# Side-chain replacements in a minibinder against a histidine kinase domain protein

The binder covers a mostly helical surface of an Actinomycetota protein containing a signal transduction histidine kinase dimerisation/phosphoacceptor domain. Nonpolar patches on this surface lie among polar and charged side chains.

Target sequence: MLLALEDTTTAVVAHGLLNSMAAVSGTATSLLDHWELFTDDPQLARELLQRIVRQVKMASGVLEDLVRGLPPQVASALAAIER

Starting sequence of the 94-residue minibinder: MKAVIRLAKRILRLMRRSPNLSKDDRLNFVQVVLDKLLDEYEELKGPDSEPNDFPRFILYDYLNYKLSKKIEDTDDPEEMLSIAMKVFEENVLQ

Co-folded model of the target and the binder:
């Protein structure tokens, strides 16, 4: 049980980090592949860039938390997802 | 919420006018709306919620997973956006 909880926590965190990287990569790819559409609508391009920044900041914060250990609040959230 | 509605309308217009977009592109654009919606909802909760973003990180991952599953059977941009709004409503606004 204890090993299963540790494995589950690792899997959830890894999946979320991979999802954030996919969001960054996908958003950047859409900007590059459809550049002309975004030069006609720079406000929309700005929204996509802001998403990239937010996803990177979020992933970095999670990695910093892992280096220092998980806060109790985070441990509780992971336990709720397992149910 | 007015900003999310404006973003959704701009994205819908983009998808309708750009027939060369792949389904992955459309999913990515719909996820931009969902992520913006979550960001604005979390800002309404208060300014002190940012120092520890792990619960928000998990929520984003969960919602994007549910969205990707619910849109597997549709290519209609308006339906995809509607599904994103429903996913948010059912899992955040309960």
């Amino acid at each position: 049980m204890l090993l299963a909880l540790e494995d589950t926590t690792t899997a959830v965190v890894a999946h979320g980090l991979l999802n954030s990287m996919a969001a960054v990569s996908g958003t950047a790819t859409s900007l590059l592949d459809h550049w002309e559409l975004f030069t006609d609508d720079p406000q929309l391009a700005r929204e996509l860039l802001q998403r990239i920044v937010r996803q990177v900041k979020m992933a970095s914060g999670v990695l910093e938390d892992l280096v220092r250990g998980l806060p109790p609040q985070v441990a509780s959230a992971l336990a709720a997802i397992e149910r | 919420m007015k900003a999310v509605i404006r973003l959704a309308k701009r994205i819908l217009r983009l998808m309708r006018r750009s027939p060369n977009l792949s389904k992955d592109d459309r999913l990515n654009f719909v996820q931009v709306v969902l992520d913006k919606l979550l960001d604005e909802y979390e800002e309404l909760k208060g300014p002190d919620s940012e120092p520890n973003d792990f619960p928000r990180f998990i929520l984003y991952d969960y919602l994007n997973y549910k969205l990707s599953k619910k849109i597997e059977d549709t290519d209609d941009p308006e339906e995809m956006l509607s599904i994103a709004m429903k996913v948010f409503e059912e899992n955040v606004l309960q």

All structures and outcomes here are computed predictions, untested by experiment. Each round applies one or more replacements to the parent sequence, meaning the best design up to that point. Target residues are labelled as such, and all others belong to the binder.

## Round 1: Ile58→Val

With Ile58→Val applied, predicted binding to the target is maintained. In helix 3, isoleucine and the shorter valine both only graze target Val12, so the missing methyl group appears to matter little. The parent sequence is kept.

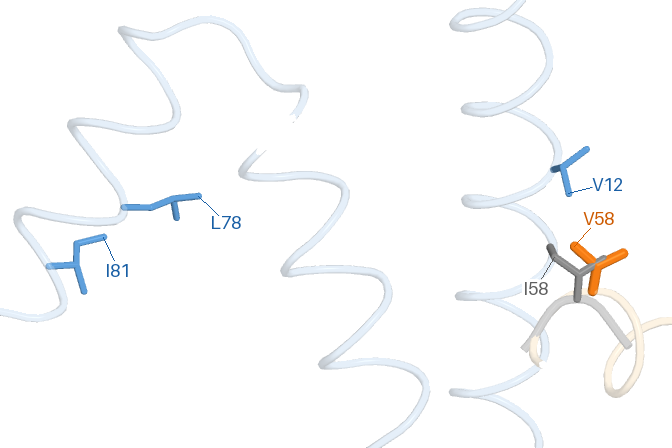
Ile58→Val near target Val12, Leu78 and Ile81, with the old side chain gray, the new one orange and target residues blue. Each close-up shows one of several predicted models, with close polar atoms joined by dashes; some don't hold up in repeat predictions, and the text doesn't count them.

## Round 2: Asn28→Asp, Asp35→Glu, Ile58→Val, Asp61→Ser

The variant carrying Asn28→Asp, Asp35→Glu, Ile58→Val and Asp61→Ser is predicted to bind far less avidly than the parent sequence. It has no reliable bound arrangement and is dropped.

In the parent's helix 2, Asn28 hydrogen-bonds to target Thr27, Ser30 and Arg51, and Asp35 forms a salt bridge with that arginine. Asp61, in helix 3, hydrogen-bonds to target His15. Since Val58 is tolerated alone, disturbance of these polar contacts is a plausible cause, though no single replacement can be blamed.

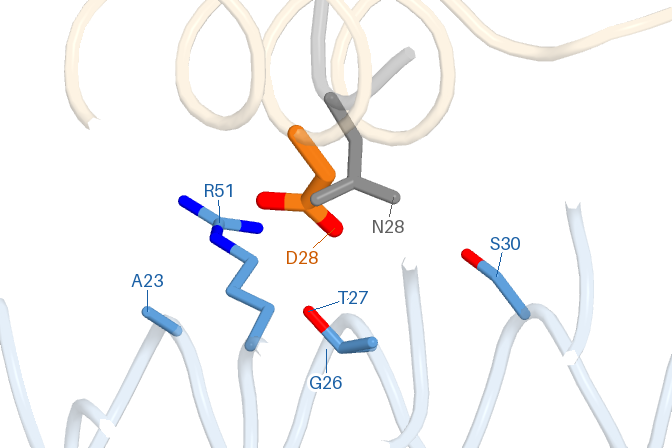
Asn28→Asp with target Gly26, Thr27, Ser30 and Arg51.

## Round 3: Phe54→Ile

Introduced into this binder, Phe54→Ile is a neutral change for predicted binding and is not adopted. The helix 3 phenylalanine lies against target Val13, Val62 and Val74, whereas isoleucine reaches only target Val62. The ring's wider coverage seems dispensable.

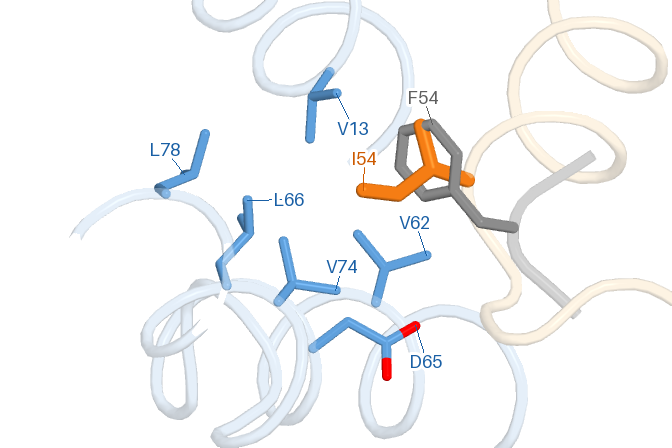
Phe54→Ile with target Val13, Val62 and Val74.

## Round 4: Phe57→Leu

Introducing Phe57→Leu greatly increases the binder's predicted affinity, and the variant becomes the parent sequence. Both side chains extend from helix 3 to target Gly16, Leu17, Met58 and Val62, so the contacts alone do not explain the gain. Leucine may fit this nonpolar patch more easily than a larger, rigid ring.

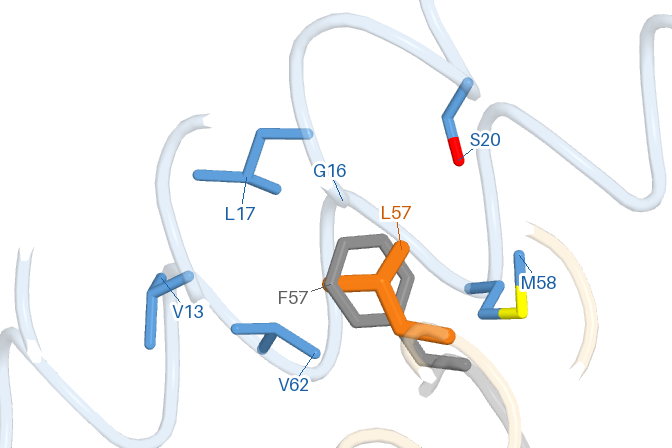
Phe57→Leu with target Gly16, Leu17, Met58 and Val62.

## Round 5: Tyr60→Asn

For Tyr60→Asn, the computed result is an improvement on the parent sequence. Tyrosine, in helix 3, rests against target Met58. Asparagine keeps that contact and adds a hydrogen bond to target Gln55, suggesting that a short amide suits this boundary between nonpolar and polar surface. Asn60 is carried forward with Leu57.

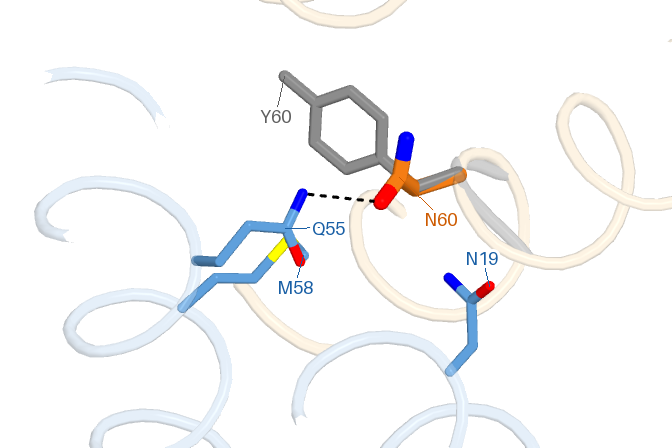
Tyr60→Asn with target Asn19, Gln55 and Met58.

## Round 6: Leu21→Phe

By the model's reckoning, the Leu21→Phe variant is a much weaker binder than the parent sequence. Leu21 sits in the loop between helices 1 and 2, against target His34. With phenylalanine the binder cannot be placed with confidence, perhaps because the ring crowds the histidine or distorts the loop. Leucine stays.

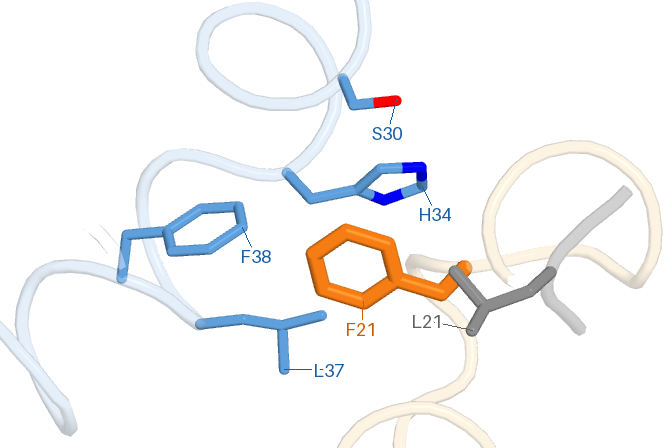
Leu21→Phe, laid onto the parent's pose, with target His34, Leu37 and Phe38.

## Round 7: Leu14→Gln, Asp25→Glu, Lys36→Tyr, Leu57→Ala

With Leu14→Gln, Asp25→Glu, Lys36→Tyr and Leu57→Ala applied, predicted binding is sharply reduced. No dependable complex emerges, and the parent sequence stands.

In the parent, Leu14 of helix 1 meets target Leu37 and Leu44. In helix 2, Asp25 hydrogen-bonds to target Ser30 and His34, and Lys36 pairs with target Glu47. The replacements alter all these side chains and also shrink Leu57. Lost nonpolar packing and disrupted polar pairing could both contribute, but their effects cannot be separated.

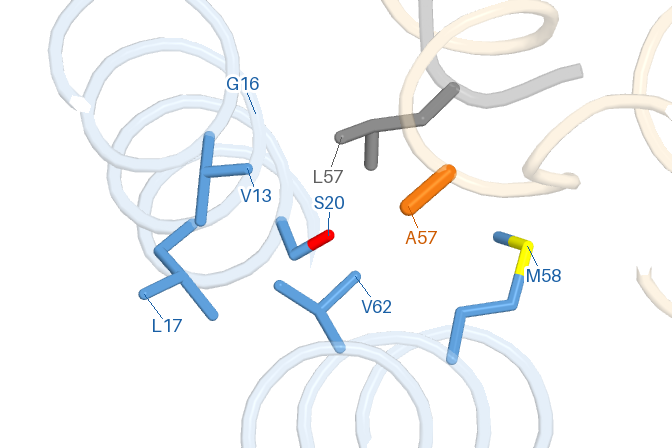
Leu57→Ala with target Gly16, Leu17, Met58 and Val62.

## Round 8: Leu57→Phe

The Leu57→Phe variant is expected to bind less avidly than the parent sequence and is set aside. The restored ring touches the same target residues as leucine. Elsewhere, Asn64 loses its hydrogen bond to target Asn19, while Asn28 gains contact with target Gly26. The bulkier residue may subtly change how helix 3 sits, and leucine is preferred with either tyrosine or asparagine at position 60.

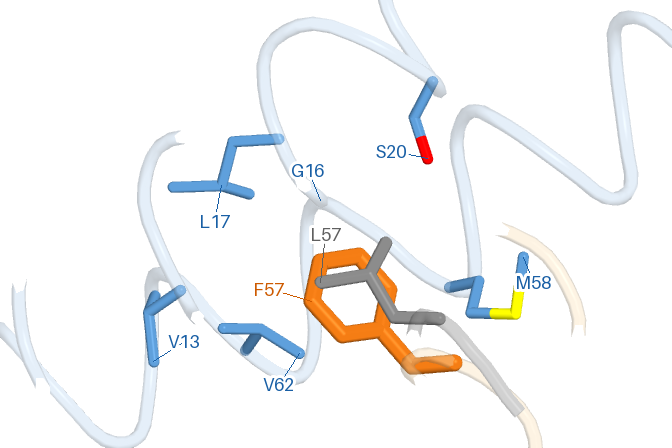
Leu57→Phe with target Gly16, Leu17, Met58 and Val62.

## Round 9: Asp53→Ser

In this binder, Asp53→Ser is predicted to be neutral for binding. Aspartate, in the loop before helix 3, lies against target Met58 and Gly61, while serine just brushes target Val62. Asp35 also loses its salt bridge to target Arg51. These losses appear affordable, but the parent sequence is unchanged.

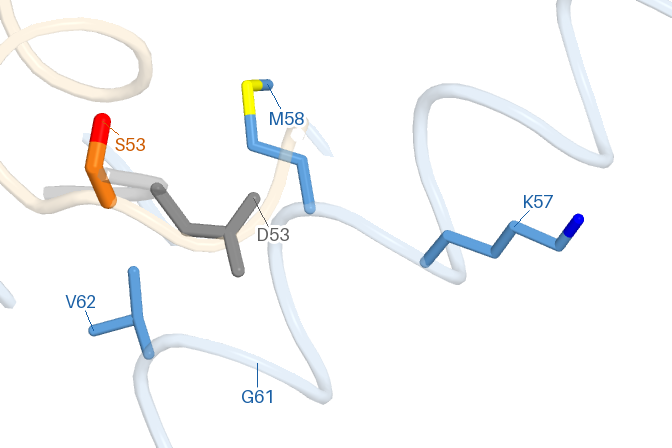
Asp53→Ser with target Met58, Gly61 and Val62.

## Round 10: Phe29→Leu

Introducing Phe29→Leu leaves predicted affinity essentially unchanged. The helix 2 phenylalanine contacts target Ser30 and Phe38, and leucine contacts target Phe38 and Leu48. Next to it, Asn28 trades hydrogen bonds with target Thr27 and Arg51 for bonding to the backbone of target Gly26. Either hydrophobic residue seems adequate here, and Phe29 is retained.

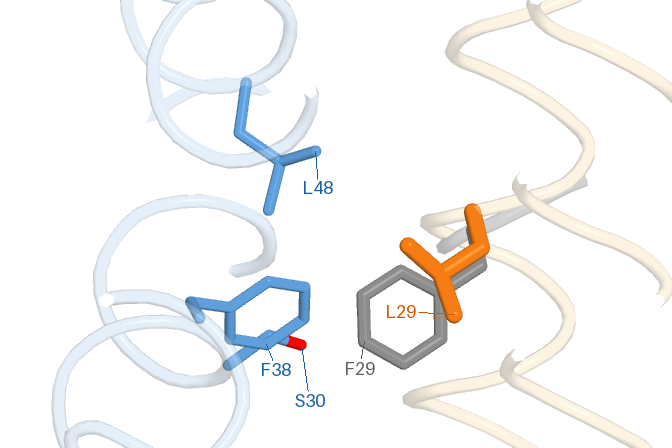
Phe29→Leu with target Ser30, Phe38 and Leu48.

## Round 11: Leu7→Arg

For Leu7→Arg, the computed result is no real change from the parent sequence, which is kept. Leucine in helix 1 touches target Glu47, whereas arginine forms salt bridges with target Asp41 and Glu47. The binder also shifts, separating Leu14 from target Leu44 and rearranging the hydrogen bonds of Asn28. These changes may offset the added charge pairing.

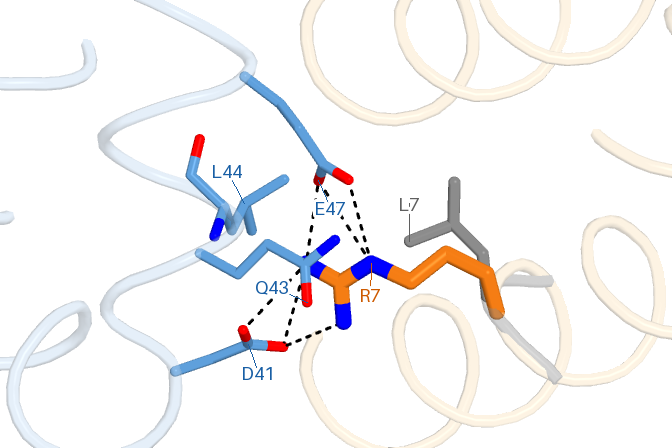
Leu7→Arg, with the old binder laid onto the new pose, near target Asp41, Gln43 and Glu47.

## Round 12: Arg10→Ser

As modelled, the Arg10→Ser variant is about as good a binder as the parent sequence. Arginine in helix 1 forms a salt bridge with target Asp41 and touches target Gln43. Serine instead hydrogen-bonds to that aspartate and touches target Leu44, while Arg17 gains a salt bridge to target Asp40. This acidic edge appears to accept alternative partners. Arg10 remains.

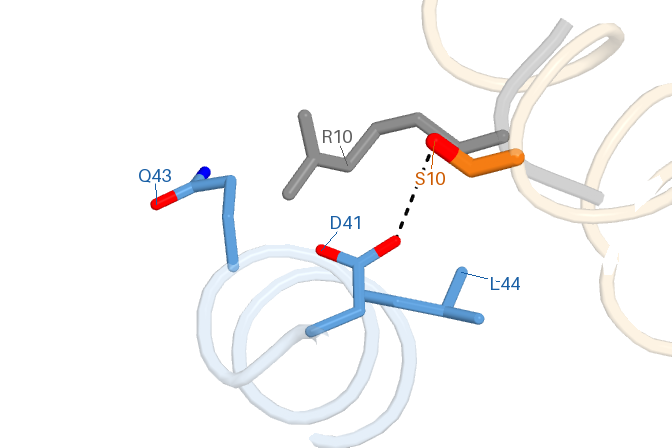
Arg10→Ser with target Asp41, Gln43 and Leu44.

## Round 13: Gln31→Asp

With Gln31→Asp applied, binding is predicted to fall steeply, and the replacement is discarded. Gln31 in helix 2 hydrogen-bonds to target Arg51, but the variant has no trustworthy placement. Although aspartate complements arginine in charge, it may be too short to reach, and it is less favorable in a helix than glutamine.

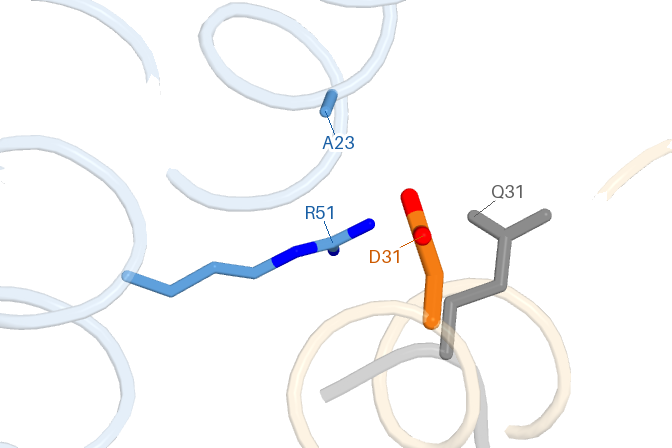
Gln31→Asp, laid onto the parent's pose, with target Ala23 and Arg51.

## Round 14: Leu57→Glu

The Leu57→Glu variant is expected to bind far less avidly than the parent sequence, and its position on the target is uncertain. In leucine's place, a carboxylate would face target Leu17, Met58 and Val62, probably shedding water without gaining a compensating charge partner. Leu57 is kept.

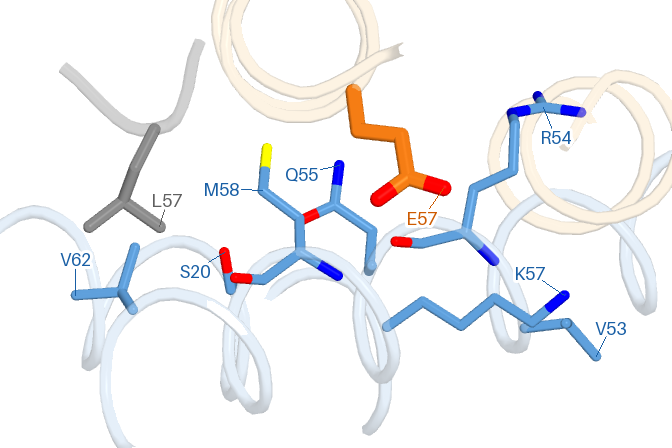
Leu57→Glu, laid onto the parent's pose, with target Ser20, Met58 and Val62.

## Round 15: Phe29→Trp

Introduced into this binder, Phe29→Trp is a setback for predicted binding and is not adopted. Tryptophan keeps the contacts with target Ser30 and Phe38 and adds target Leu48. However, Asn28 loses its hydrogen bond to target Thr27, and Asp35 no longer lies against target Arg51. Given that leucine is tolerated, the larger indole may exceed the space available.

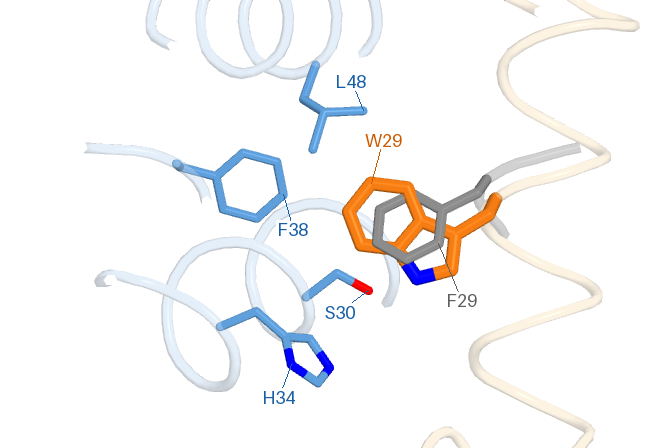
Phe29→Trp with target Ser30, Phe38 and Leu48.

## Round 16: Ile11→Val, Asp39→Glu, Asp53→Ser, Phe54→Thr

Introducing Ile11→Val, Asp39→Glu, Asp53→Ser and Phe54→Thr together increases predicted affinity, and all four enter the parent sequence.

Val11 in helix 1 only skims target Leu44, which isoleucine met more fully, and Glu39 in helix 2 lies against target Arg54 as aspartate did. Ser53 gives up packing with target Met58 and Gly61, and Thr54 has only light contact with target Val13 and Val62. Elsewhere, Leu14 gains contact with target Phe38, Asn28 with target Gly26, and Asn52 with target Lys57, although Asn28 loses hydrogen bonds to target Thr27, Ser30 and Arg51.

Smaller side chains may let neighboring residues settle closer. Ser53 alone is neutral in round 9, and the gain cannot be assigned to any one replacement.

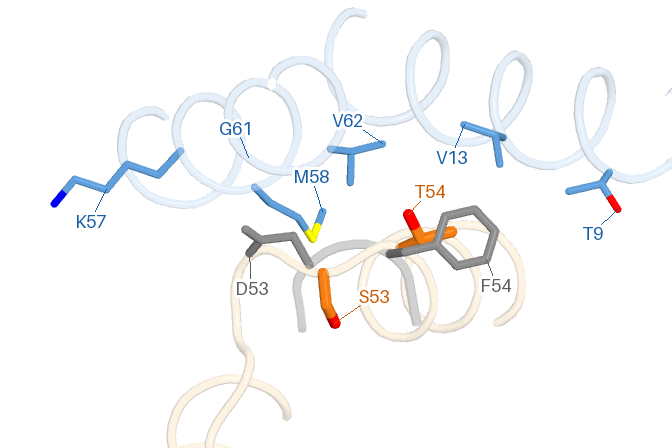
Phe54→Thr and Asp53→Ser with target Val13, Met58, Gly61 and Val62.

## Round 17: Asn64→Asp

For Asn64→Asp, the computed result is a large regression from the parent sequence. Asn64 in helix 3 rests on and hydrogen-bonds to target Asn19, whereas aspartate makes no persistent contact. The binder shifts, parting Leu14 from target Phe38 and Asn52 from target Lys57 and the target Met58 backbone. The two side chains are similar in size, so the added charge or lost hydrogen-bond donor is the likely cause. Asn64 stays.

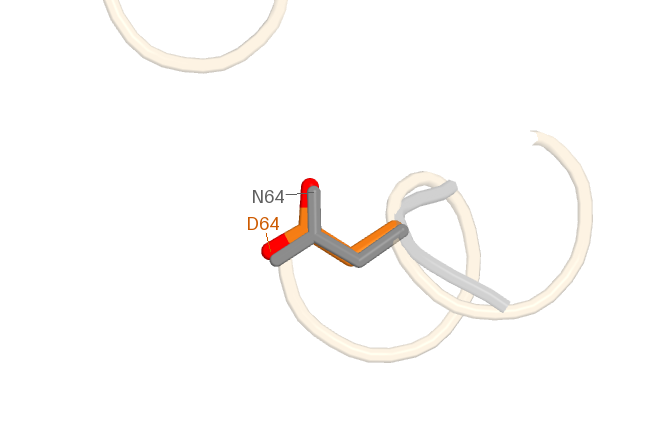
Asn64→Asp, with the old binder laid onto the new pose and no target residue near enough to draw.

## Round 18: Tyr65→Asp

By the model's reckoning, the Tyr65→Asp variant is a far weaker binder than the parent sequence. It yields no convincing complex and is dropped. Tyr65 in helix 3 has no consistent target contact, so the interface offers no direct explanation. The ring may support the binder's own fold, or a negative charge near Asp61 may be unfavorable.

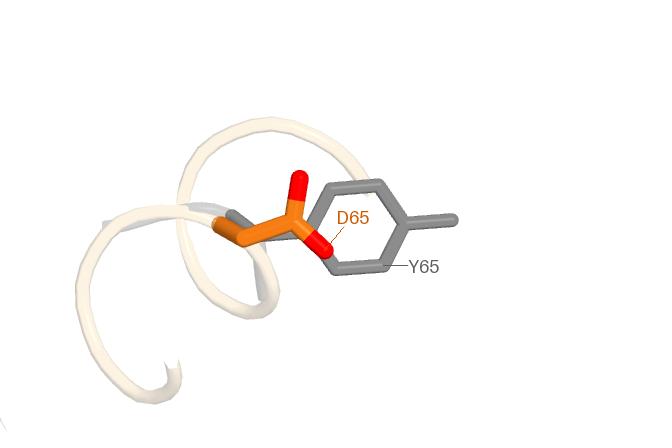
Tyr65→Asp, laid onto the parent's pose, with no target residue near enough to draw.

## Round 19: Arg13→Lys, Phe29→Glu, Lys36→Tyr, Asn64→Asp

With Arg13→Lys, Phe29→Glu, Lys36→Tyr and Asn64→Asp applied, predicted binding is greatly reduced. The bound arrangement is unresolved, and the parent sequence is kept.

In the parent, Arg13 of helix 1 pairs with target Asp41, Lys36 pairs with target Glu47, and Phe29 lies against target Ser30, Phe38 and Leu48. Asp64 is very damaging alone and could account for the result. Placing glutamate against nonpolar residues may add to the loss, but this round does not isolate that effect.

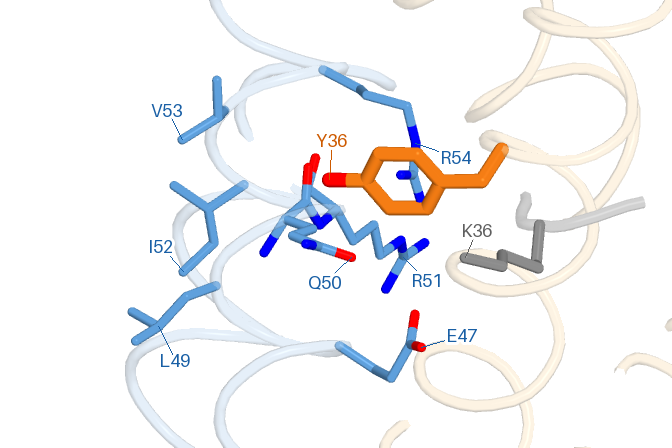
Lys36→Tyr, laid onto the parent's pose, with target Glu47, Gln50, Arg51 and Arg54.

## The final design and what the target favors

The best design is the round 16 variant, which carries Ile11→Val, Asp39→Glu, Asp53→Ser, Phe54→Thr, Phe57→Leu and Tyr60→Asn. It is predicted to bind far better than the starting design, with a confidently modelled interface.

Final sequence: MKAVIRLAKRVLRLMRRSPNLSKDDRLNFVQVVLDKLLEEYEELKGPDSEPNSTPRLILNDYLNYKLSKKIEDTDDPEEMLSIAMKVFEENVLQ

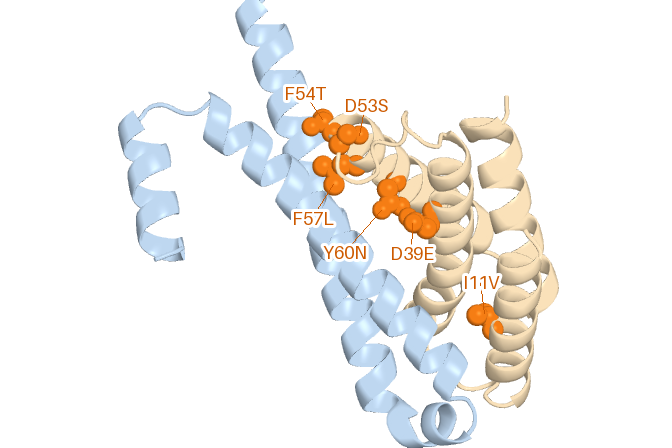
The final complex, with the target pale blue, the binder pale orange and side chains that differ from the start as orange spheres.

On helix 3, the predictions favor a medium-sized aliphatic residue, leucine, at position 57, facing target Gly16, Leu17, Met58 and Val62. Beside it they favor neutral amides, with Asn60 bonding to target Gln55 and Asn64 to target Asn19. At the other nonpolar patch, around target Phe38, position 29 suits phenylalanine or leucine. Leu21 is preferred against target His34, and Gln31 against target Arg51. Leu14, Asp25, Lys36 and Asp61 also contribute contacts, though none is tested alone.

Positions 7, 10, 53, 54 and 58 are more permissive, and extra salt bridges at position 7 bring no net predicted gain. The predictions argue against added bulk at positions 21, 29 and 57, and against the acidic replacements tried at 31, 57, 64 and 65, even where a target arginine is close or the residue lies outside the interface.